# Designing an antibody Fv against UPF0248 protein AKJ48_03970

Target, the archaeal UPF0248 protein AKJ48_03970: MGPRDILNKLKWHPDFSLKGAKITIIHRGAPDDKRVIKGEDITEIGSGFMHVGTGLEKVEIPYHRVLKVETPEKVIWERR

Starting Fv, numbered sequentially along each chain: VH: QITLKESGPTLVKPTQTLTLTCTFSGFSLNNILVGVSWIRQPPGKALEWLASIDSEDKKNYNPSLKSRLTVTKDTSKNQVVLTMTNMDPVDTATYYCARETVNGADYWGQGTLVTVSS VL: DIQMTQSPSSLSTSVGDRVTITCRASQDIDDFLAWYQQKPGKAPKLLIYDADLLQSGVASRFSGSGSGTDFTFTISSLQPEDVATYFCQQEYTSPYTFGQGTKLEIK

Predicted complex (target, then binder):
């Protein structure tokens, strides 16, 4: 189960929510450069990318950048 | 819609300090997924990455030039400033600023040629 | 620093030909590699990121492949407007080094 499947589970499964979720990604431009995205800021879970934000500030993030997905209670997915 | 433009002197004497300003529009450095980088290109030569700065004021510098470079930002003015000390004729290049995301440097300024000469 | 070596340094081919340019990294950079096009007097334009992902608005004749140390950039059918210099860049670790470039011309 990959990052896309986990994010869809958070979005659609009745026992889960994107609200309060944290998605840690690797970001370019610096060594050890990680960013934590709020689940509520994800606007689309596409086939190759998740979309964060809206309008001119929207950023498309490829799923291979995802390192970890957490709920407030636990880590539900992590890249080995 | 997204634009960046480099401004500053085009002629600098050896030993002087170069200050370049990147003014951009269509995006903000309040966005944690976006940064600005500086890249230069000597005439006819390869591109060289110089420095970057992000929304949280995290700065990275090319180690070979780190003692000479300073990057700062003014988020409210949509500006990033590069300062490079002790200029030498070998530093003659076109200097670019670019918007940087996880998807690479997706928008670039037109560049400004800086000539270092007596 | 990670060294990026492009091959060939220049290439002259005909419209409609398949063009292949390679980029080799001095160490494993996973897929953190971008390809840029630069026309004379212009800023570089991003074509491909993460080795094989096409930037929005870029023609489908451009593609990339590879991971680790060996990467390939392909133009499936060369068009007149593709005359430019092409650069790879690793984005694995700073300094984010570029290849020396490949100058592409039409016979």
């Amino acid at each position: 189960m990959g990052p896309r499947d986990i994010l869809n589970k958070l979005k659609w499964h009745p026992d889960f929510s994107l609200k309060g979720a944290k998605i840690t990604i690797i970001h370019r431009g610096a060594p050890d450069d990680k960013r934590v995205i709020k689940g509520e800021d994800i606007t689309e879970i596409g086939s190759g990318f998740m979309h964060v934000g809206t309008g001119l500030e929207k950023v498309e993030i490829p799923y291979h950048r995802v390192l970890k997905v957490e709920t407030p209670e636990k880590v539900i997915w992590e890249r080995r | 819609q997204i634009t960046l433009k480099e401004s500053g002197p085009t002629l600098v004497k050896p030993t002087q300090t170069l200050t370049l300003t990147c003014t951009f529009s269509g995006f903000s450095l309040n966005n944690i997924l976006v940064g600005v980088s500086w890249i230069r290109q000597p005439p006819g030569k390869a591109l060289e990455w110089l420095a970057s700065i992000d929304s949280e004021d995290k700065k990275n510098y090319n180690p070979s030039l780190k003692s000479r470079l300073t990057v700062t930002k003014d988020t409210s003015k949509n500006q990033v400033v590069l300062t490079m000390t002790n200029m030498d004729p070998v530093d003659t290049a076109t200097y670019y600023c670019a918007r940087e995301t996880v998807n690479g440097a997706d928008y670039w300024g037109q560049g400004t040629l800086v000539t270092v000469s007596s | 620093d990670i060294q990026m070596t492009q091959s060939p340094s220049s290439l002259s081919t005909s419209v409609g030909d398949r063009v292949t340019i390679t980029c080799r990294a001095s160490q494993d950079i996973d897929d953190f590699l971008a390809w840029y096009q630069q026309k004379p007097g212009k800023a570089p334009k991003l074509l491909i990121y993460d080795a094989d992902l096409l930037q929005s608005g870029v023609a489908s004749r451009f593609s990339g492949s590879g991971s680790g140390t060996d990467f390939t950039f392909t133009i499936s059918s060369l068009q007149p407007e593709d005359v430019a210099t092409y650069f790879c860049q690793q984005e694995y670790t700073s300094p984010y080094t570029f290849g020396q470039g490949t100058k592409l011309e039409i016979k």

All structures and binding effects described here are computed, not measured.

## 1. Light-chain Y49V

Q: Light-chain framework residue Y49 only grazes target F49 and P62. Does Y49V improve binding to the target?

A: No; predicted binding is neither better nor worse, and the starting design remains the running best. Valine rests against target F49, while heavy-chain N103 gains contact with target P62 and light-chain D31 with target H64. These additions apparently amount to little.

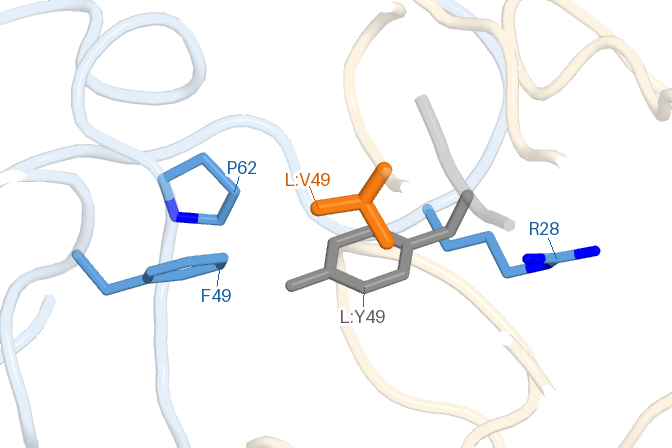
Light-chain Y49V, with the old side chain in gray, the new one in orange, and target R28, F49 and P62 in blue. The close-ups each come from a single predicted structure, whose polar contacts are dashed; the discussion ignores those that don't recur across predictions.

## 2. Heavy-chain V102A

Q: Heavy-chain V102 in CDR-H3 sits against target H27, I61 and R65, and its backbone hydrogen-bonds to R65. Would V102A help or hurt the interaction?

A: Neither, really, in the prediction, so valine stays. Alanine loses target I61 but keeps the other contacts, including the backbone bond, which may be why trimming the side chain is tolerated.

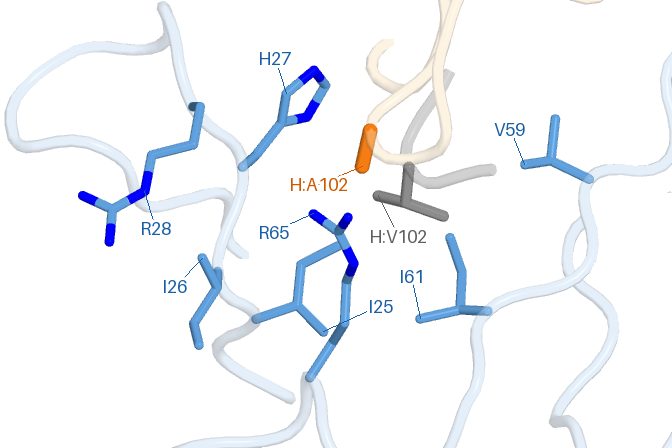
Heavy-chain V102A among target residues including H27, I61 and R65.

## 3. Light-chain F32M

Q: Light-chain F32 in CDR-L1 lies against target I26 and R65. Does F32M raise, lower or preserve binding?

A: It preserves predicted binding and is not carried forward. Methionine still meets target I26 but loses R65, suggesting that a flexible nonpolar side chain can stand in for the ring.

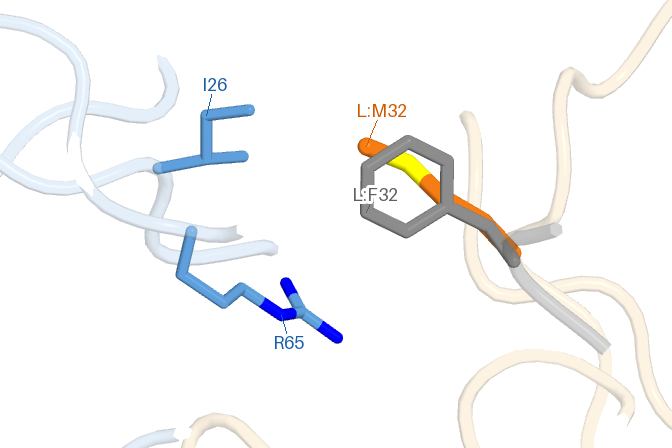
Light-chain F32M beside target I26 and R65.

## 4. Heavy-chain I32Q

Q: Heavy-chain I32 in CDR-H1 leans on target R35 and makes a backbone hydrogen bond to it. How does I32Q change affinity?

A: It probably leaves modelled affinity unchanged, and the running best stands. Glutamine only brushes target R35 and nearby residues, so the original contacts seem dispensable.

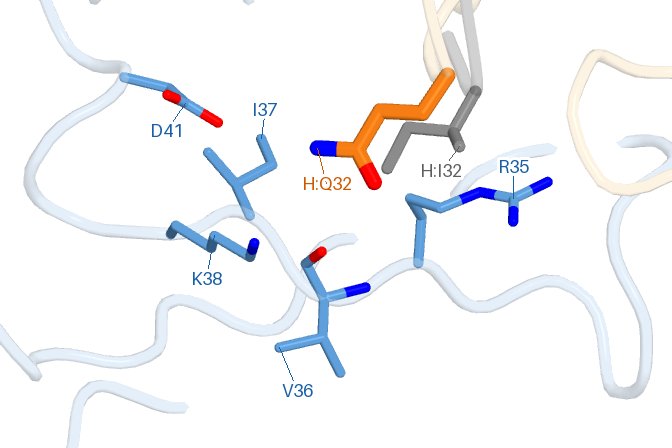
Heavy-chain I32Q with target R35, V36, I37, K38 and D41.

## 5. Light-chain S94F

Q: Light-chain S94 in CDR-L3 has no consistent contact with the target. Does the S94F variant represent an improvement?

A: No; computed binding is about the same, and serine stays. Phenylalanine reaches target G29, and light-chain Y92 and Y96 gain hydrogen bonds to target R28, which Y92 also lies against. The contacts do not explain why this brings no gain.

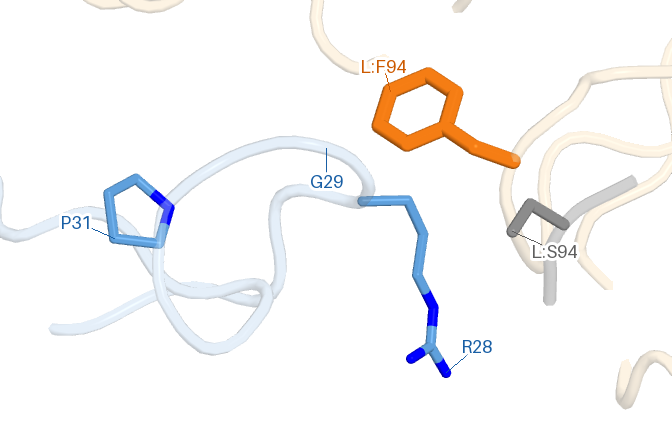
Light-chain S94F near target R28, G29 and P31.

## 6. Heavy-chain I32E

Q: Heavy-chain I32 still touches target R35 and bonds to it through the backbone. Would the acidic mutation I32E help or hurt?

A: Neither, by prediction, so it is set aside. Glutamate keeps the backbone bond, loses the packing and forms no salt bridge with the arginine. Elsewhere, heavy-chain E100 meets target R28. Together with I32Q, this suggests that the isoleucine side chain contributes little.

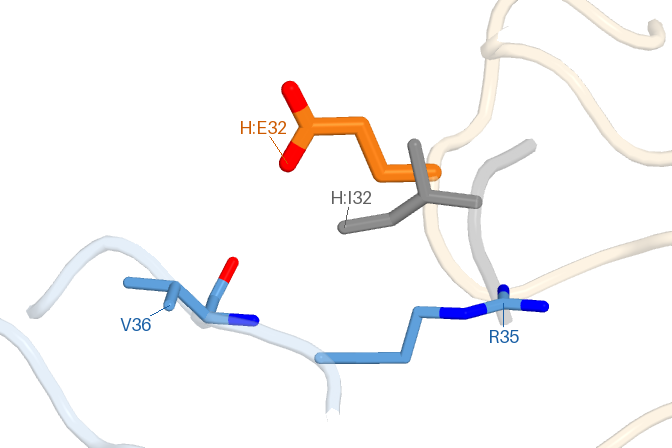
Heavy-chain I32E beside target R35 and V36.

## 7. Heavy-chain V102Y

Q: Heavy-chain V102 nestles among target H27, I61 and R65. Indicate whether V102Y raises, lowers or preserves binding.

A: It lowers predicted binding, and valine is retained. The variant cannot be placed reliably on the target, so its contacts are unknown. Since alanine is tolerated, a plausible inference is that the site accepts small side chains but lacks room for tyrosine.

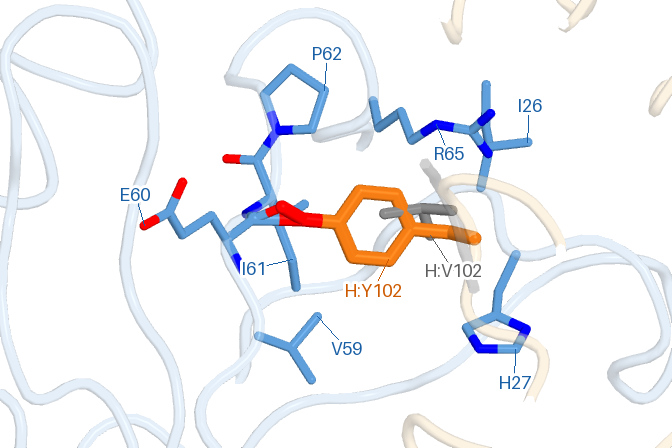
Heavy-chain V102Y with target residues including H27, I61, P62 and R65.

## 8. Heavy-chain D54F

Q: Heavy-chain D54 in CDR-H2 forms a salt bridge with target R35. How does D54F change affinity?

A: It probably raises it, according to the prediction, and this design becomes the running best. The salt bridge goes, and the ring settles against target H27 and G29. Heavy-chain K58 gains a hydrogen bond to the target G29 backbone, heavy-chain N60 presses on that glycine, and heavy-chain N31 adds a hydrogen bond to target E57. Glycine leaves its backbone accessible to a flat ring, and covering this loop may be worth more than the charge pair.

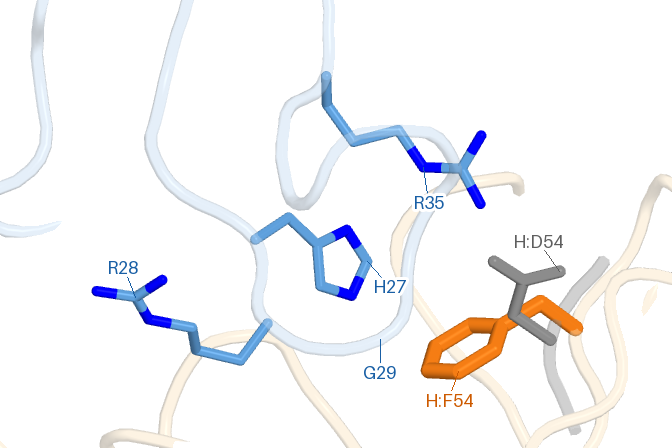
Heavy-chain D54F with target H27, R28, G29 and R35.

## 9. Light-chain D50E

Q: Light-chain D50 in CDR-L2 touches and hydrogen-bonds to target H64 and forms a salt bridge with target R65. Does D50E improve on the running best?

A: No, it is a predicted regression and is dropped. Glutamate keeps the salt bridge and lies against target P62, H64 and R65, but loses the hydrogen bond. Light-chain D31 bonds to H64 instead, and heavy-chain K58 loses its bond to target G29. With charge unchanged, the shorter aspartate probably fits this helical patch better.

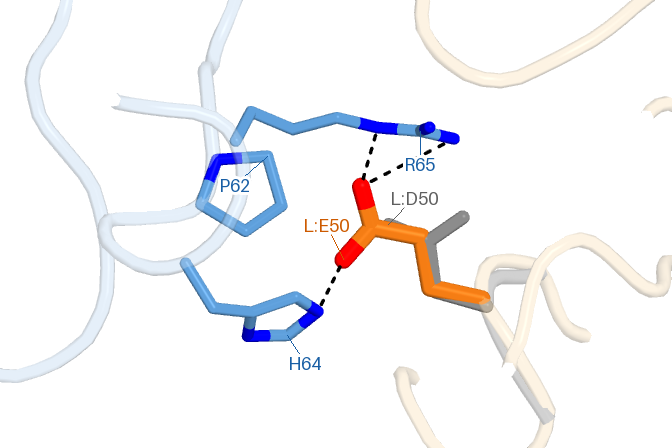
Light-chain D50E beside target P62, H64 and R65.

## 10. Heavy-chain N31Y

Q: Heavy-chain N31 in CDR-H1 hydrogen-bonds to both the backbone and side chain of target E57. Would N31Y help or hurt the interaction?

A: It is predicted to hurt, so asparagine stays. Tyrosine rests on target V52 and bonds to the backbones of target V52 and G53, while heavy-chain I2 and R99 reach target L56. These gains apparently cannot offset losing the E57 bonds and the bond from heavy-chain K58 to target G29.

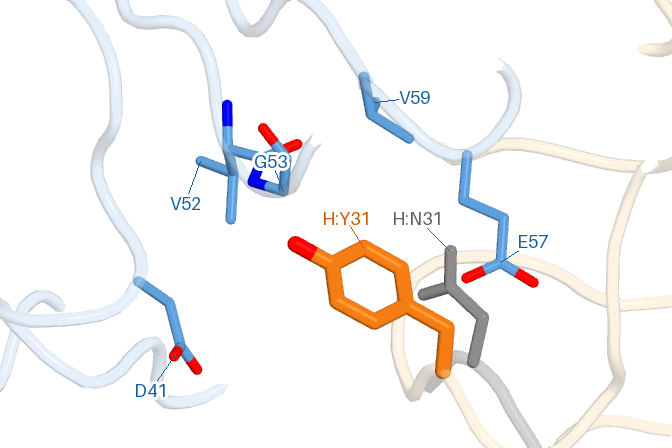
Heavy-chain N31Y among target residues including V52, G53 and E57.

## 11. Heavy-chain G35F

Q: Heavy-chain G35 in CDR-H1 makes no lasting contact with the target. Does G35F raise, lower or preserve binding?

A: It raises predicted binding by a large margin and joins D54F in the running best. The new ring meets target H27, while heavy-chain F54 trades H27 for target A30. Heavy-chain T101 and V102 gain packing against target V59 and R65, respectively, though heavy-chain N60 loses its packing against target G29. The ring probably fills space that glycine leaves empty, giving the histidine an aromatic partner.

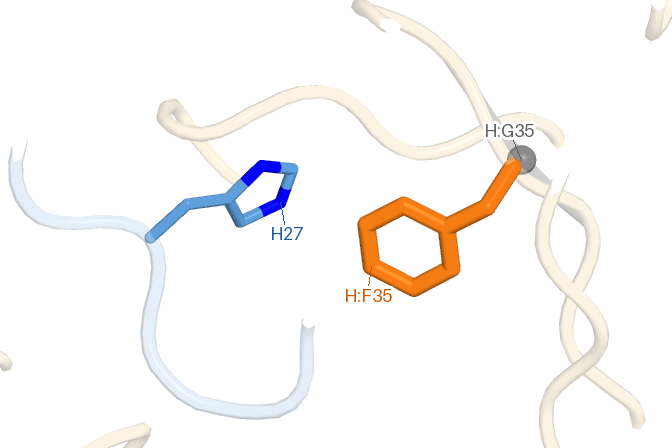
Heavy-chain G35F beside target H27.

## 12. Light-chain Y96L

Q: In the running best, light-chain Y96 in CDR-L3 only skims target R28 and G29. How does Y96L change affinity?

A: It probably lowers modelled affinity and is not kept. Leucine makes no stable contact with the target. So little direct contact is lost that the cause is unclear; the ring may support neighbouring binder loops.

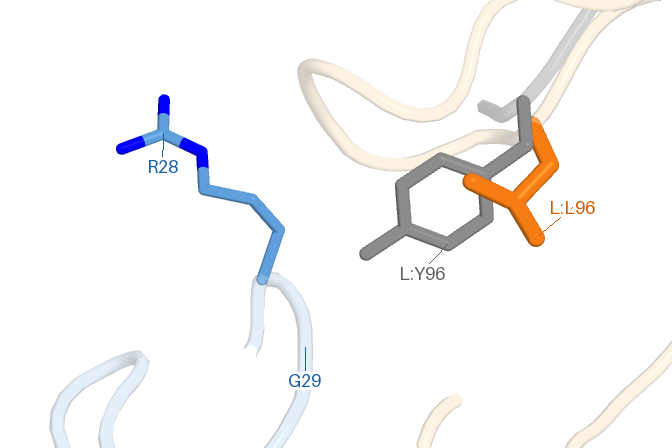
Light-chain Y96L near target R28 and G29.

## 13. Heavy-chain K58A

Q: Heavy-chain K58 in CDR-H2 hydrogen-bonds to the backbone of target G29 and runs along target A30 and P31. Does the K58A variant represent an improvement?

A: No, it is a large predicted regression, and lysine stays. Alanine touches only target P31, and heavy-chain N60 also loses its bond to the G29 backbone. Lysine likely suits this loop because its long hydrocarbon stem covers nonpolar residues while its amine reaches a backbone carbonyl.

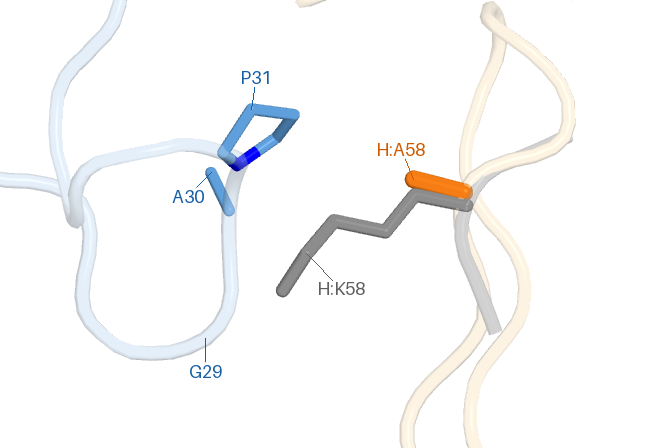
Heavy-chain K58A with target G29, A30 and P31.

## 14. Light-chain S56R

Q: Light-chain S56 in CDR-L2 has only glancing contact with target E60. Would S56R help or hurt the interaction?

A: Neither, really; predicted binding holds level and the running best is unchanged. Arginine forms a salt bridge with target E60 but also approaches the positive charge of target K58, so attraction and repulsion may cancel. Elsewhere, heavy-chain I2 gains contact with target L56.

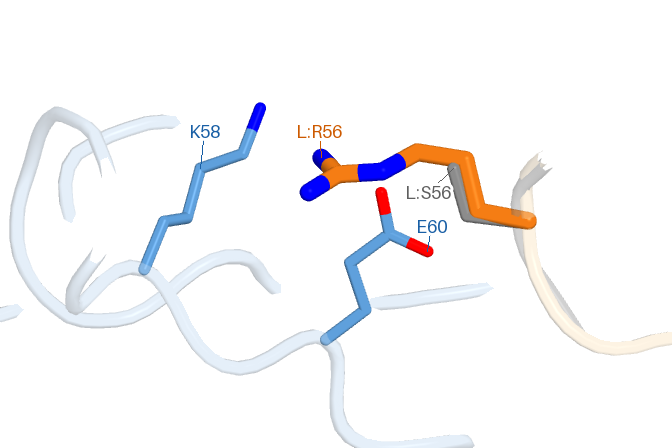
Light-chain S56R near target K58 and E60.

## 15. Light-chain Y96F

Q: Light-chain Y96 still only brushes target R28 and G29. Indicate whether Y96F raises, lowers or preserves binding.

A: It raises predicted binding, giving a new running best. Phenylalanine touches the same residues just as lightly. Heavy-chain I2 gains contact with target L56, heavy-chain F54 replaces heavy-chain E56 against target P31, and light-chain Y49 leaves target F49. The direct contacts do not explain the gain. Given the leucine result, the position may favor an aromatic ring without a hydroxyl.

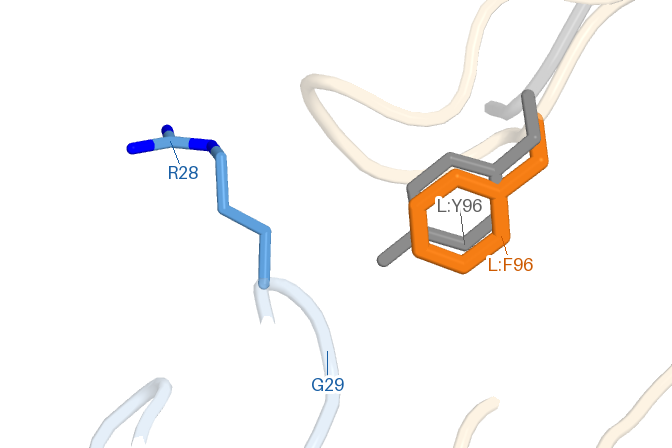
Light-chain Y96F beside target R28 and G29.

## The best design

The overall best carries heavy-chain G35F/D54F and light-chain Y96F. It is predicted to bind far better than the starting design, and its interface is modelled with confidence.

Its sequence: VH: QITLKESGPTLVKPTQTLTLTCTFSGFSLNNILVFVSWIRQPPGKALEWLASIFSEDKKNYNPSLKSRLTVTKDTSKNQVVLTMTNMDPVDTATYYCARETVNGADYWGQGTLVTVSS VL: DIQMTQSPSSLSTSVGDRVTITCRASQDIDDFLAWYQQKPGKAPKLLIYDADLLQSGVASRFSGSGSGTDFTFTISSLQPEDVATYFCQQEYTSPFTFGQGTKLEIK

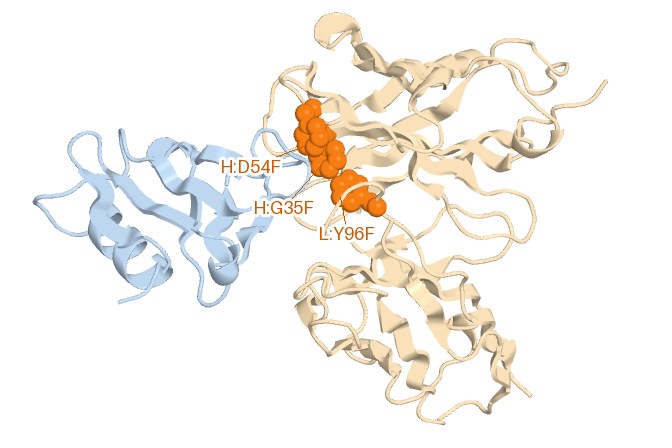
The whole final complex, with the target in pale blue, the binder in pale orange and the mutated side chains as orange spheres.

## What this target wants from a binder

The predictions favor close coverage of the target from H27 to P31. Phenylalanine at heavy-chain 35 meets H27, and another at heavy-chain 54 covers G29 to P31. Heavy-chain 58 favors a long hydrogen-bond donor such as lysine, which holds the G29 backbone alongside heavy-chain N60. Nearby, light-chain 96 does best with phenylalanine among the residues tried.

Around target H64 and R65, the predictions favor a short acid, aspartate, at light-chain 50 and a small side chain at heavy-chain 102. Heavy-chain L33 supplies nonpolar contact with target I37, V52 and V59, though its importance is untested.

The mutations to avoid, on these predictions, are tyrosine at heavy-chain 31 or 102, alanine at heavy-chain 58, glutamate at light-chain 50 and leucine at light-chain 96. Those tried at heavy-chain 32 and light-chain 32, 49, 56 and 94 make little difference, so an added contact or salt bridge alone does not ensure better predicted binding.